The target is a GPP34 family phosphoprotein from Streptomyces.

Target sequence: MSEPRSSTSPRILGIYLNDHLAGATAGTQLARRTAREHRQAPFGGDLEDLAVQIMEDRQALLTVMADLEVPVRRYKVYGGWLGEKAGRLKPNGRLRRRSGLSTVLELESLRIGVEGKALLWHSLLAAAGEDPRLDPDRLTELLDRARRQRATLASLHETAATTMFSPGRTEPREAVVGT

Starting minibinder sequence: SFEELKNYLYRLMVRLKKEFKEFAKEELEQMKENGASEEALKDSEATAEIFIRILSAIIEIIKNA

Computed backbone of the complex, before any changes:
């Protein structure tokens, strides 16, 4: 029994890429909504820039999939979209949870998505040594961009968390002060 | 009340279905611009239609509750 090249198998890679595409679809929707909800905030421009970059990175993944002749599984794209919308309905309670906490949680979700994207680019870069259809210079650029996006999100998260705990901007709570 | 919750869920699901249709239409337009095959376009349309039918069924269940 010969050891197949199943570690670079088109079927295994297709599953991997389509799972990331589902995540990228959800992440693009979250980024666009987060930017729209905070257009008037001091960091609104940073969020708009991130949303554009995240959309461009999803498009870059689609281009990689086309170059590798990996078909897109549309039910995962549509499922990713619906998953993002359903997550909004449950975790935030919807009842009155649109606050500084909502912003912090949205930024955390975006950071998780960007970290997953960085792992995707890193995995493809590792595979580029065996597959000439993968461009290692482009993948390195995409990886570097994902790392900068993570740094931007970390900075925005710090700002959002500081604002959430600022006594001058929210009704003081006894637990925040006296414990 | 039950009627208020039912009306809220109904409106929410109707909006979700509308937004999904818009998303699916945008995806099809992007596929056409990128030169997707007729088979890929038909698959995307058929898949979106299944999701739309599921959303429509949920809306009907809420309406008749």
């Amino acid at each position: 029994m010969s050891e197949p090249r199943s570690s670079t198998s088109p079927r295994i890679l297709g599953i991997y890429l389509n799972d990331h595409l589902a995540g990228a679809t959800a992440g693009t929707q979250l980024a666009r909504r987060t930017a729209r909800e905070h257009r008037q905030a001091p960091f609104g421009g940073d969020l708009e820039d991130l949303a554009v970059q995240i959309m461009e990175d999803r498009q870059a993944l689609l281009t990689v999939m086309a170059d590798l002749e990996v078909p897109v599984r549309r039910y995962k794209v549509y499922g990713g979209w619906l998953g993002e919308k359903a997550g909004r309905l449950k975790p935030n309670g919807r009842l009155r949870r649109r606050s500084g906490l909502s912003t912090v949680l949205e930024l955390e979700s975006l950071r998780i998505g960007v970290e997953g994207k960085a792992l995707l680019w890193h995995s493809l870069l590792a595979a580029a040594g065996e597959d000439p259809r993968l461009d290692p210079d482009r993948l390195t650029e995409l990886l570097d961009r994902a790392r900068r996006q993570r740094a931007t999100l970390a900075s925005l998260h710090e700002t959002a968390a500081t604002t959430m705990f600022s006594p001058g901007r929210t009704e003081p709570r006894e637990a925040v002060v006296g414990t | 009340s039950f009627e208020e919750l039912k009306n809220y869920l109904y409106r929410l699901m109707v909006r979700l279905k509308k937004e999904f249709k818009e998303f699916a239409k945008e995806e099809l337009e992007q596929m056409k611009e990128n030169g997707a095959s007729e088979e890929a376009l038909k698959d995307s349309e058929a898949t979106a239609e299944i999701f739309i039918r599921i959303l429509s069924a949920i809306i009907e269940i809420i309406k008749n509750a």

Every structure and outcome here is a computed prediction, with nothing measured in the lab.

For the E19G/D43L variant, the predicted binding affinity declines. E19, on the binder's first helix, lies against the target's W81, and glycine leaves almost nothing to touch that ring. Position 43, on the second helix, makes no lasting contact with either side chain, while the binder's F51 loses touch with the target's G79. Reduced cover for W81 is a plausible cause, although the two changes are not tested separately.

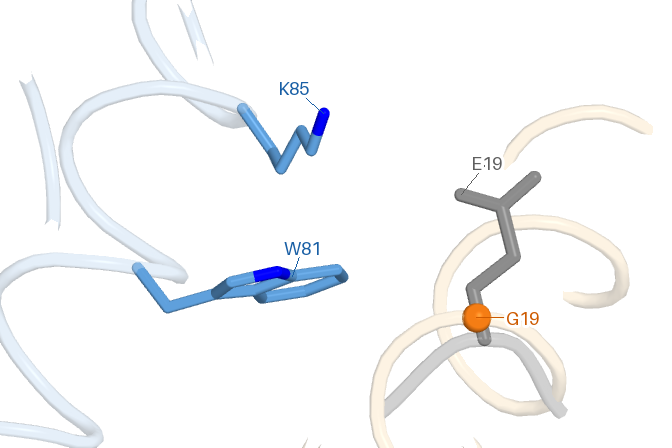
E19G near the target's W81 and K85, with the old side chain in gray, the new one in orange and target residues in blue. Dashes in these pictures mark polar contacts in a single prediction; the text goes by what most predictions agree on, which may be fewer bonds.

There is reason to expect that S44D makes binding stronger. The serine on the second helix already touches the target's R74 and hydrogen bonds to its Y78. Aspartate keeps both interactions, adds a salt bridge to R74 and packs against Y78, which the binder's E27 now also touches. A slightly larger polar group seems to fit this arginine and tyrosine pair more fully. S44D is carried forward.

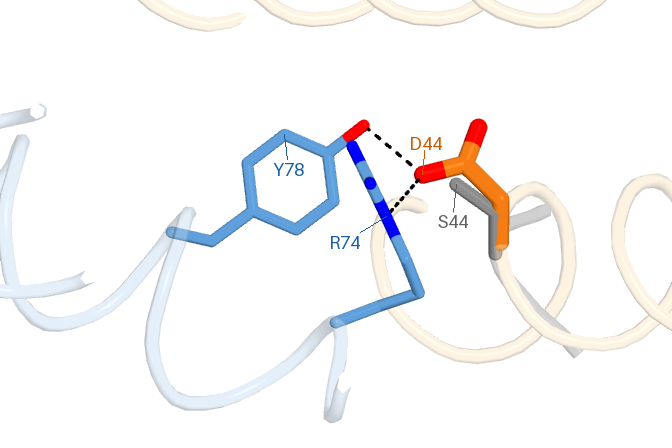
S44D with the target's R74 and Y78.

With F23L/F51L, predicted binding deteriorates sharply from the best design so far. F23, on the first helix, sits among the target's T25, V77, Y78 and W81, while F51, on the second, covers Y75, Y78, G79 and L82. Leucine is still hydrophobic but lacks the broad, flat face of a ring. The variant cannot be placed reliably on the target, which suggests that at least one ring is needed.

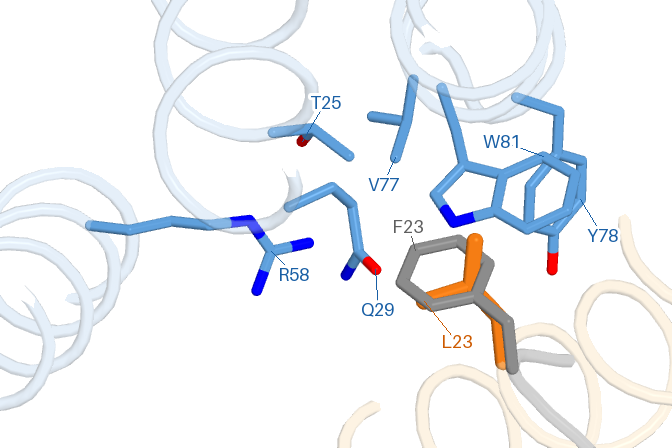
F23L amid the target's T25, V77, Y78 and W81.

The predicted effect of M13I on binding is close to none. Neither methionine nor isoleucine at this first-helix position keeps contact with the target, so the interface has little to gain or lose. The best design so far keeps M13.

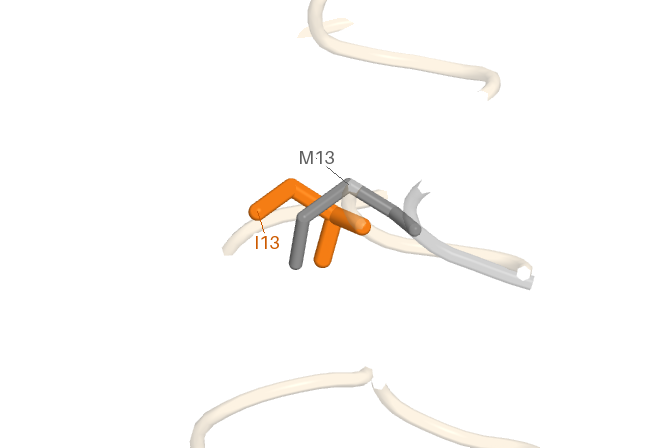
M13I, with no target residue near enough to be drawn.

For A24L/M31V, the modelled affinity falls steeply. The binder's A24 lies against the target's Y78. Leucine still touches that ring, but the binder's E27 and D44 stop packing against it, as though the extra bulk disturbs the fit. Further along the first helix, valine only grazes the target's R74, which the longer M31 rests against. Crowding at one site and a gap at the other could both contribute.

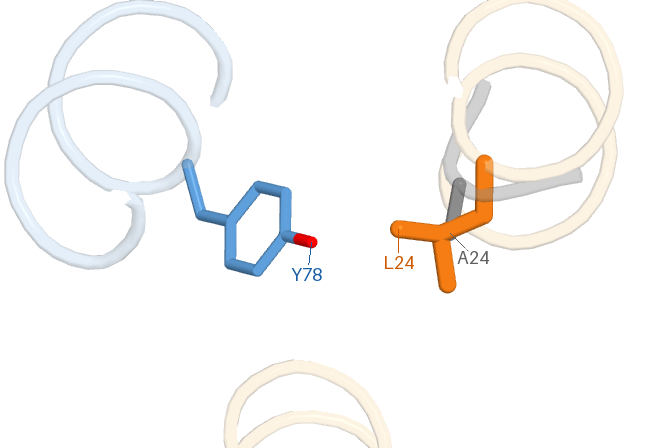
A24L beside the target's Y78.

L12E/N34M is expected to strengthen binding. N34 hardly reaches the target's Q59, whereas methionine finds a hydrophobic partner in L62. At position 12, glutamate touches the target's L89 just as leucine does, presumably through the carbon part of its side chain. The binder's L5 also gains contact with the target's P91, and its Y8 packs against K90 and hydrogen bonds to that residue's backbone. The first helix thus gains contacts toward both ends, and both changes are kept, with neither singled out as the cause.

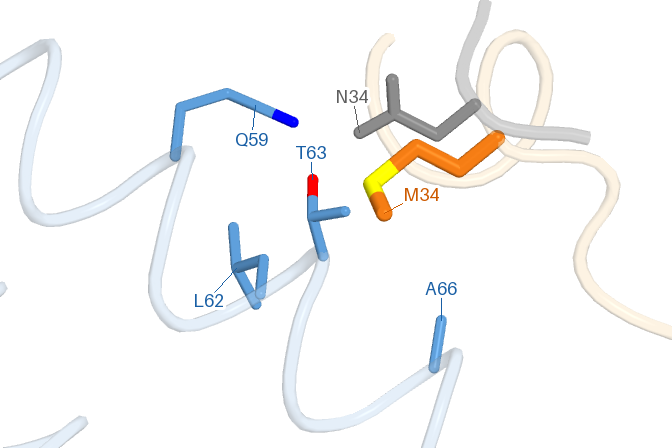
N34M near the target's Q59, L62, T63 and A66.

Against the best design so far, E12N/F23M brings a large drop in predicted binding. Asparagine at 12 still touches the target's L89. Methionine at 23 keeps Y78 and W81 but loses T25 and V77, so a flexible chain appears to fill only part of the space the ring occupies. The binder's Y8 also lets go of the target's K90 and P91. A new salt bridge from the binder's E19 to the target's K85 does not make up the difference.

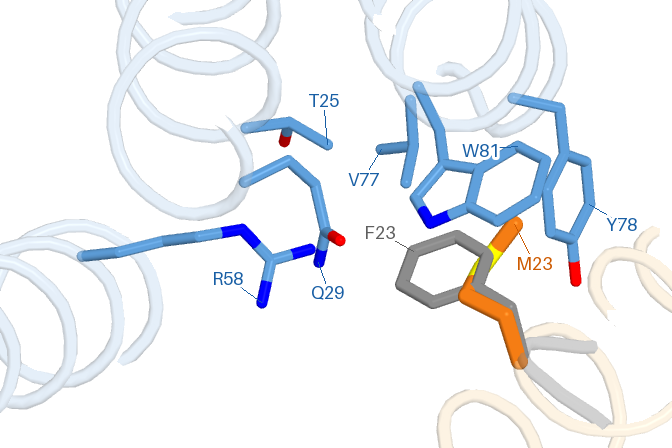
F23M among the target's T25, V77, Y78 and W81.

The computed change in binding for E12I/F23L is a large decrease. No dependable bound arrangement emerges, so there are no new contacts to read. Isoleucine replaces a glutamate beside the target's L89, where leucine has already been accommodated. Suspicion therefore falls more on removing the F23 ring from the target's Y78 and W81, a change shared with F23L/F51L.

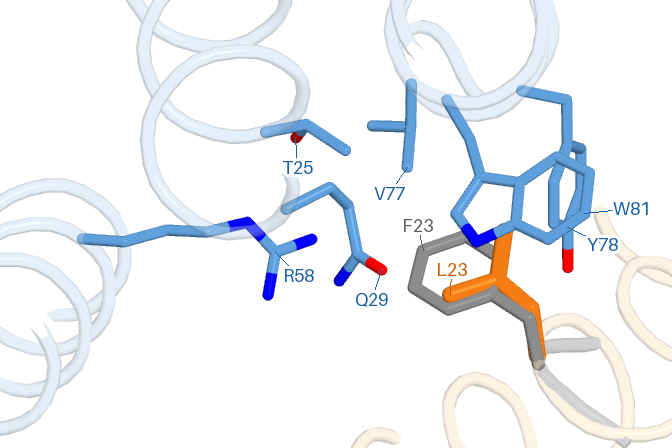
F23L, with the variant laid onto the earlier design's pose, near the target's T25, V77, Y78 and W81.

For the Y8W variant, predicted affinity holds steady. The binder's Y8 lies against the target's loop residues K90 and P91 and hydrogen bonds to the K90 backbone. Tryptophan gives these up for packing on L89, and the binder's L5 loses P91. This looks like an even trade between two ways of holding the loop, and the change is not adopted at this point.

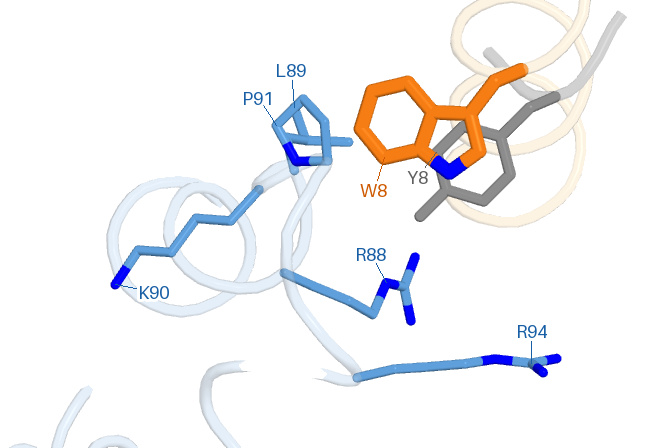
Y8W beside the target's R88, L89, K90, P91 and R94.

We can expect L16V/D44L to make binding much weaker. The binder's L16 spans the target's W81, L82 and K85, while the shorter valine reaches only W81. Leucine at 44 still packs against R74 and Y78, but it forms no salt bridge and can hydrogen bond to Y78 only through its backbone. Nearby, the binder's M31 trades the target's R74 for L62 and V72, E27 picks up V77, and T47 and F51 both lose Y75. Lost reach at 16 and lost polarity at 44 may each matter.

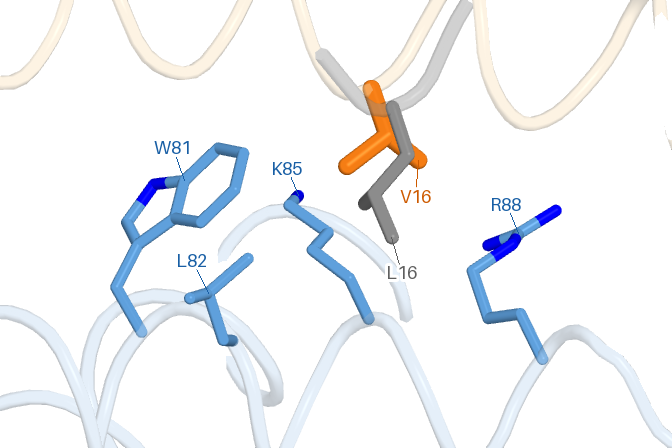
L16V with the target's W81, L82, K85 and R88.

With Y8W/L16I, predicted binding improves over the best design so far. Isoleucine at 16 keeps the target's W81 and K85 and exchanges L82 for L89. Tryptophan at 8 now packs against both L89 and K90, although tyrosine's hydrogen bond and the contact between the binder's L5 and the target's P91 are gone. Since Y8W alone makes little difference, L16I appears to supply the gain, at least alongside W8. Isoleucine is branched like valine, and its extra carbon may provide the needed reach. Both changes are carried forward.

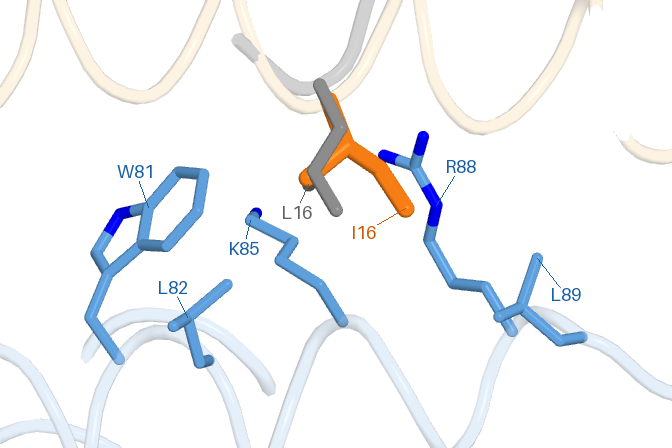
L16I with the target's W81, L82, K85, R88 and L89.

The modelled change in binding for K42E/D44N is negligible. Position 42 has no lasting target contact with either charge. Asparagine at 44 loses the salt bridge to the target's R74 but keeps the packing on R74 and Y78 and the hydrogen bond to Y78. The binder's W8 also slips off the target's K90. Unless K42E is compensating, shape and hydrogen bonding seem to matter more than charge at 44. The best design so far keeps K42 and D44.

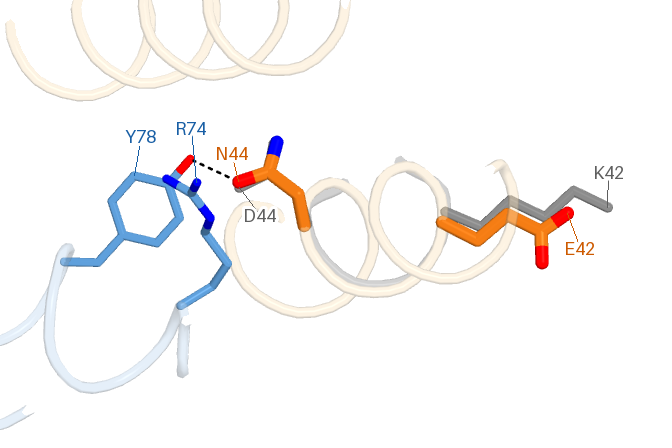
D44N and K42E, shown with the target's R74 and Y78.

For E19Y/F23V, the computed affinity drops a long way. In the best design so far, E19 lies against the target's W81 and forms a salt bridge with R88, which uncharged tyrosine cannot do. Valine at 23 is much smaller than the ring that spans T25, V77, Y78 and W81. The variant has no trustworthy placement on the target, so these explanations rest on the old contacts alone.

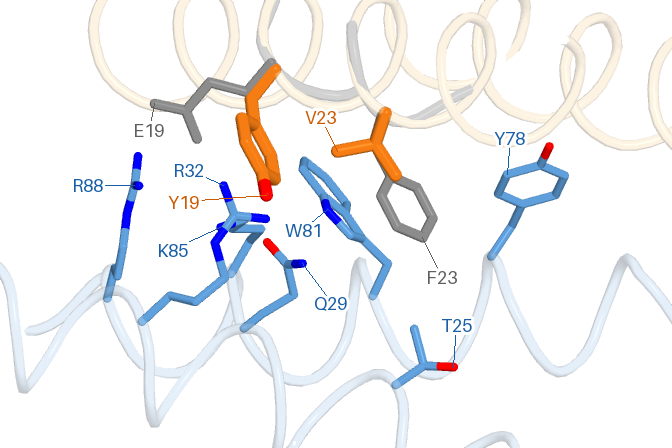
F23V and E19Y, with the variant laid onto the earlier design's pose, near the target's T25, Y78, W81 and R88.

There is reason to expect far weaker binding from F23S/E27V. Serine puts a small polar group where phenylalanine covers a largely hydrophobic patch. One helical turn away, valine removes the carboxylate through which E27 pairs with the target's R58 and R74. Again the bound arrangement is uncertain, and either loss could account for it.

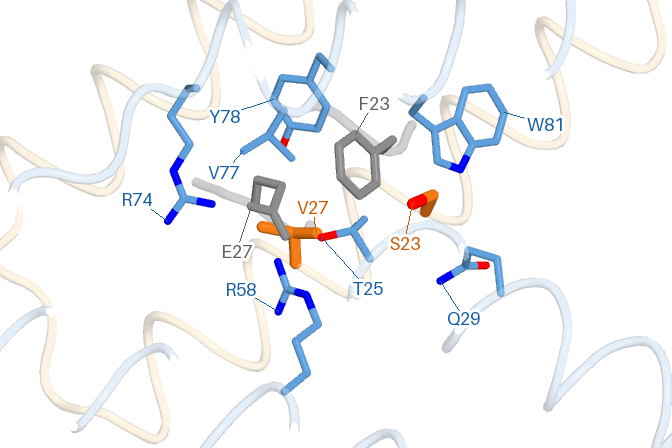
F23S and E27V near the target's R58, R74, V77, Y78 and W81.

With T47V/F51W, predicted binding falls below that of the best design so far. Valine resembles threonine in shape and keeps its contacts with the target's R74, Y75 and Y78, though it has no hydroxyl. Tryptophan at 51 retains Y78, G79 and L82 but loses Y75. The binder's F20 gains the target's L82 and its E27 gains Y78, yet more contacts need not mean a better fit. The larger ring may sit less well, but the contacts do not settle which change is responsible.

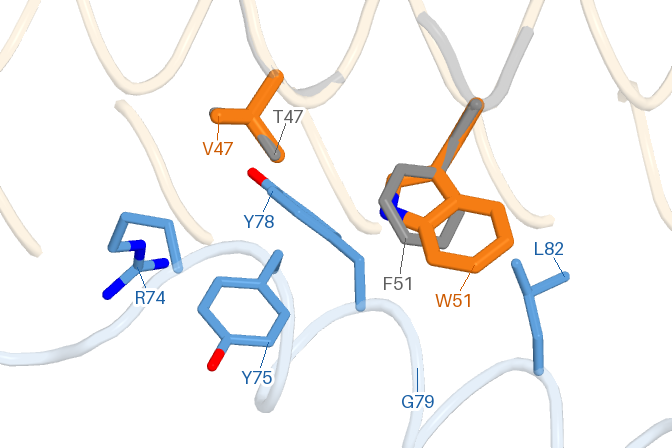
F51W and T47V with the target's R74, Y75, Y78, G79 and L82.

The predicted effect of E19Y/E27Y is a large loss of binding. Both binder glutamates pair with target arginines, E19 with R88 and E27 with R58 and R74. Tyrosines remove those negative charges and add bulk, and no convincing complex is found. Although an aromatic ring can stack against arginine, it seems a poor substitute at one or both of these sites.

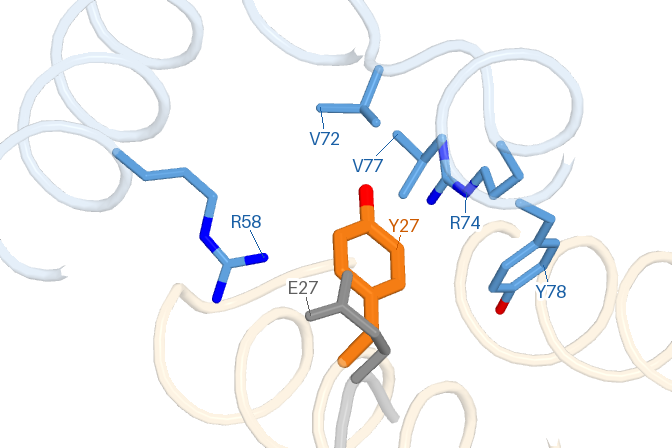
E27Y near the target's R58, V72, R74, V77 and Y78.

For the T47E variant, the expected affinity declines sharply. The binder's T47 nestles against the target's R74, Y75 and Y78, whereas glutamate only brushes them, and the binder's D44 loses its salt bridge to R74. An acid might seem a natural partner for that arginine, but this spot appears to suit a compact, uncharged side chain. The change stands alone, so the loss can be assigned to it.

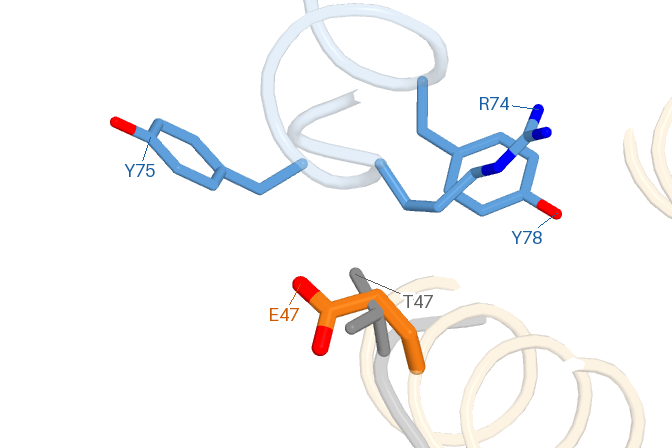
T47E against the target's R74, Y75 and Y78.

The best design overall carries Y8W/L12E/L16I/N34M/S44D. It is predicted to bind far better than the starting design, and its interface is modelled with confidence.

Final sequence: SFEELKNWLYREMVRIKKEFKEFAKEELEQMKEMGASEEALKDDEATAEIFIRILSAIIEIIKNA

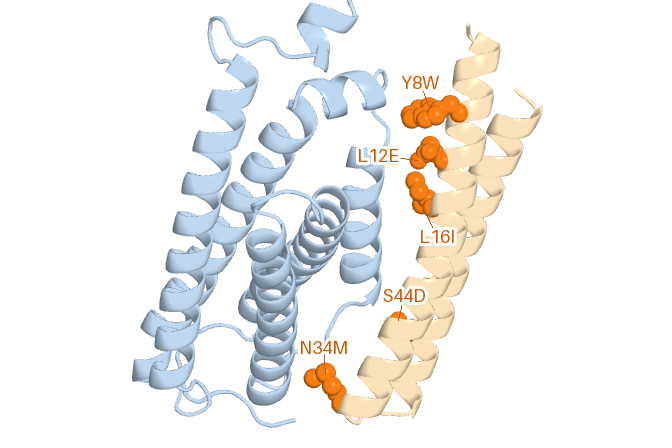
The final complex, with the target in pale blue, the binder in pale orange and the side chains that differ from the start as orange spheres.

The predictions favor a binder that surrounds the target's Y78 and W81 with well-fitted hydrophobic side chains. Binder positions F20, F23 and F51 supply the rings, with a small A24 and a compact T47 close against Y78. Every design that replaces F23 fares much worse, although each also carries a second change. Toward the target's L89 and K90 loop, the favored pairing is tryptophan at 8 with isoleucine at 16. Toward the other end of the first helix, methionines at 31 and 34 reach the target's R74 and L62.

Around this core, the predictions favor keeping the binder's glutamates at 19 and 27, facing the target's R88 and its R58 and R74. Position 44 suits aspartate or asparagine, either of which can hydrogen bond to Y78. The clearest thing to avoid is glutamate at 47. Evidence from paired changes also argues against shortening 16, 19 or 31, enlarging 24, replacing either F23 or F51, and putting nonpolar side chains at 27 or 44.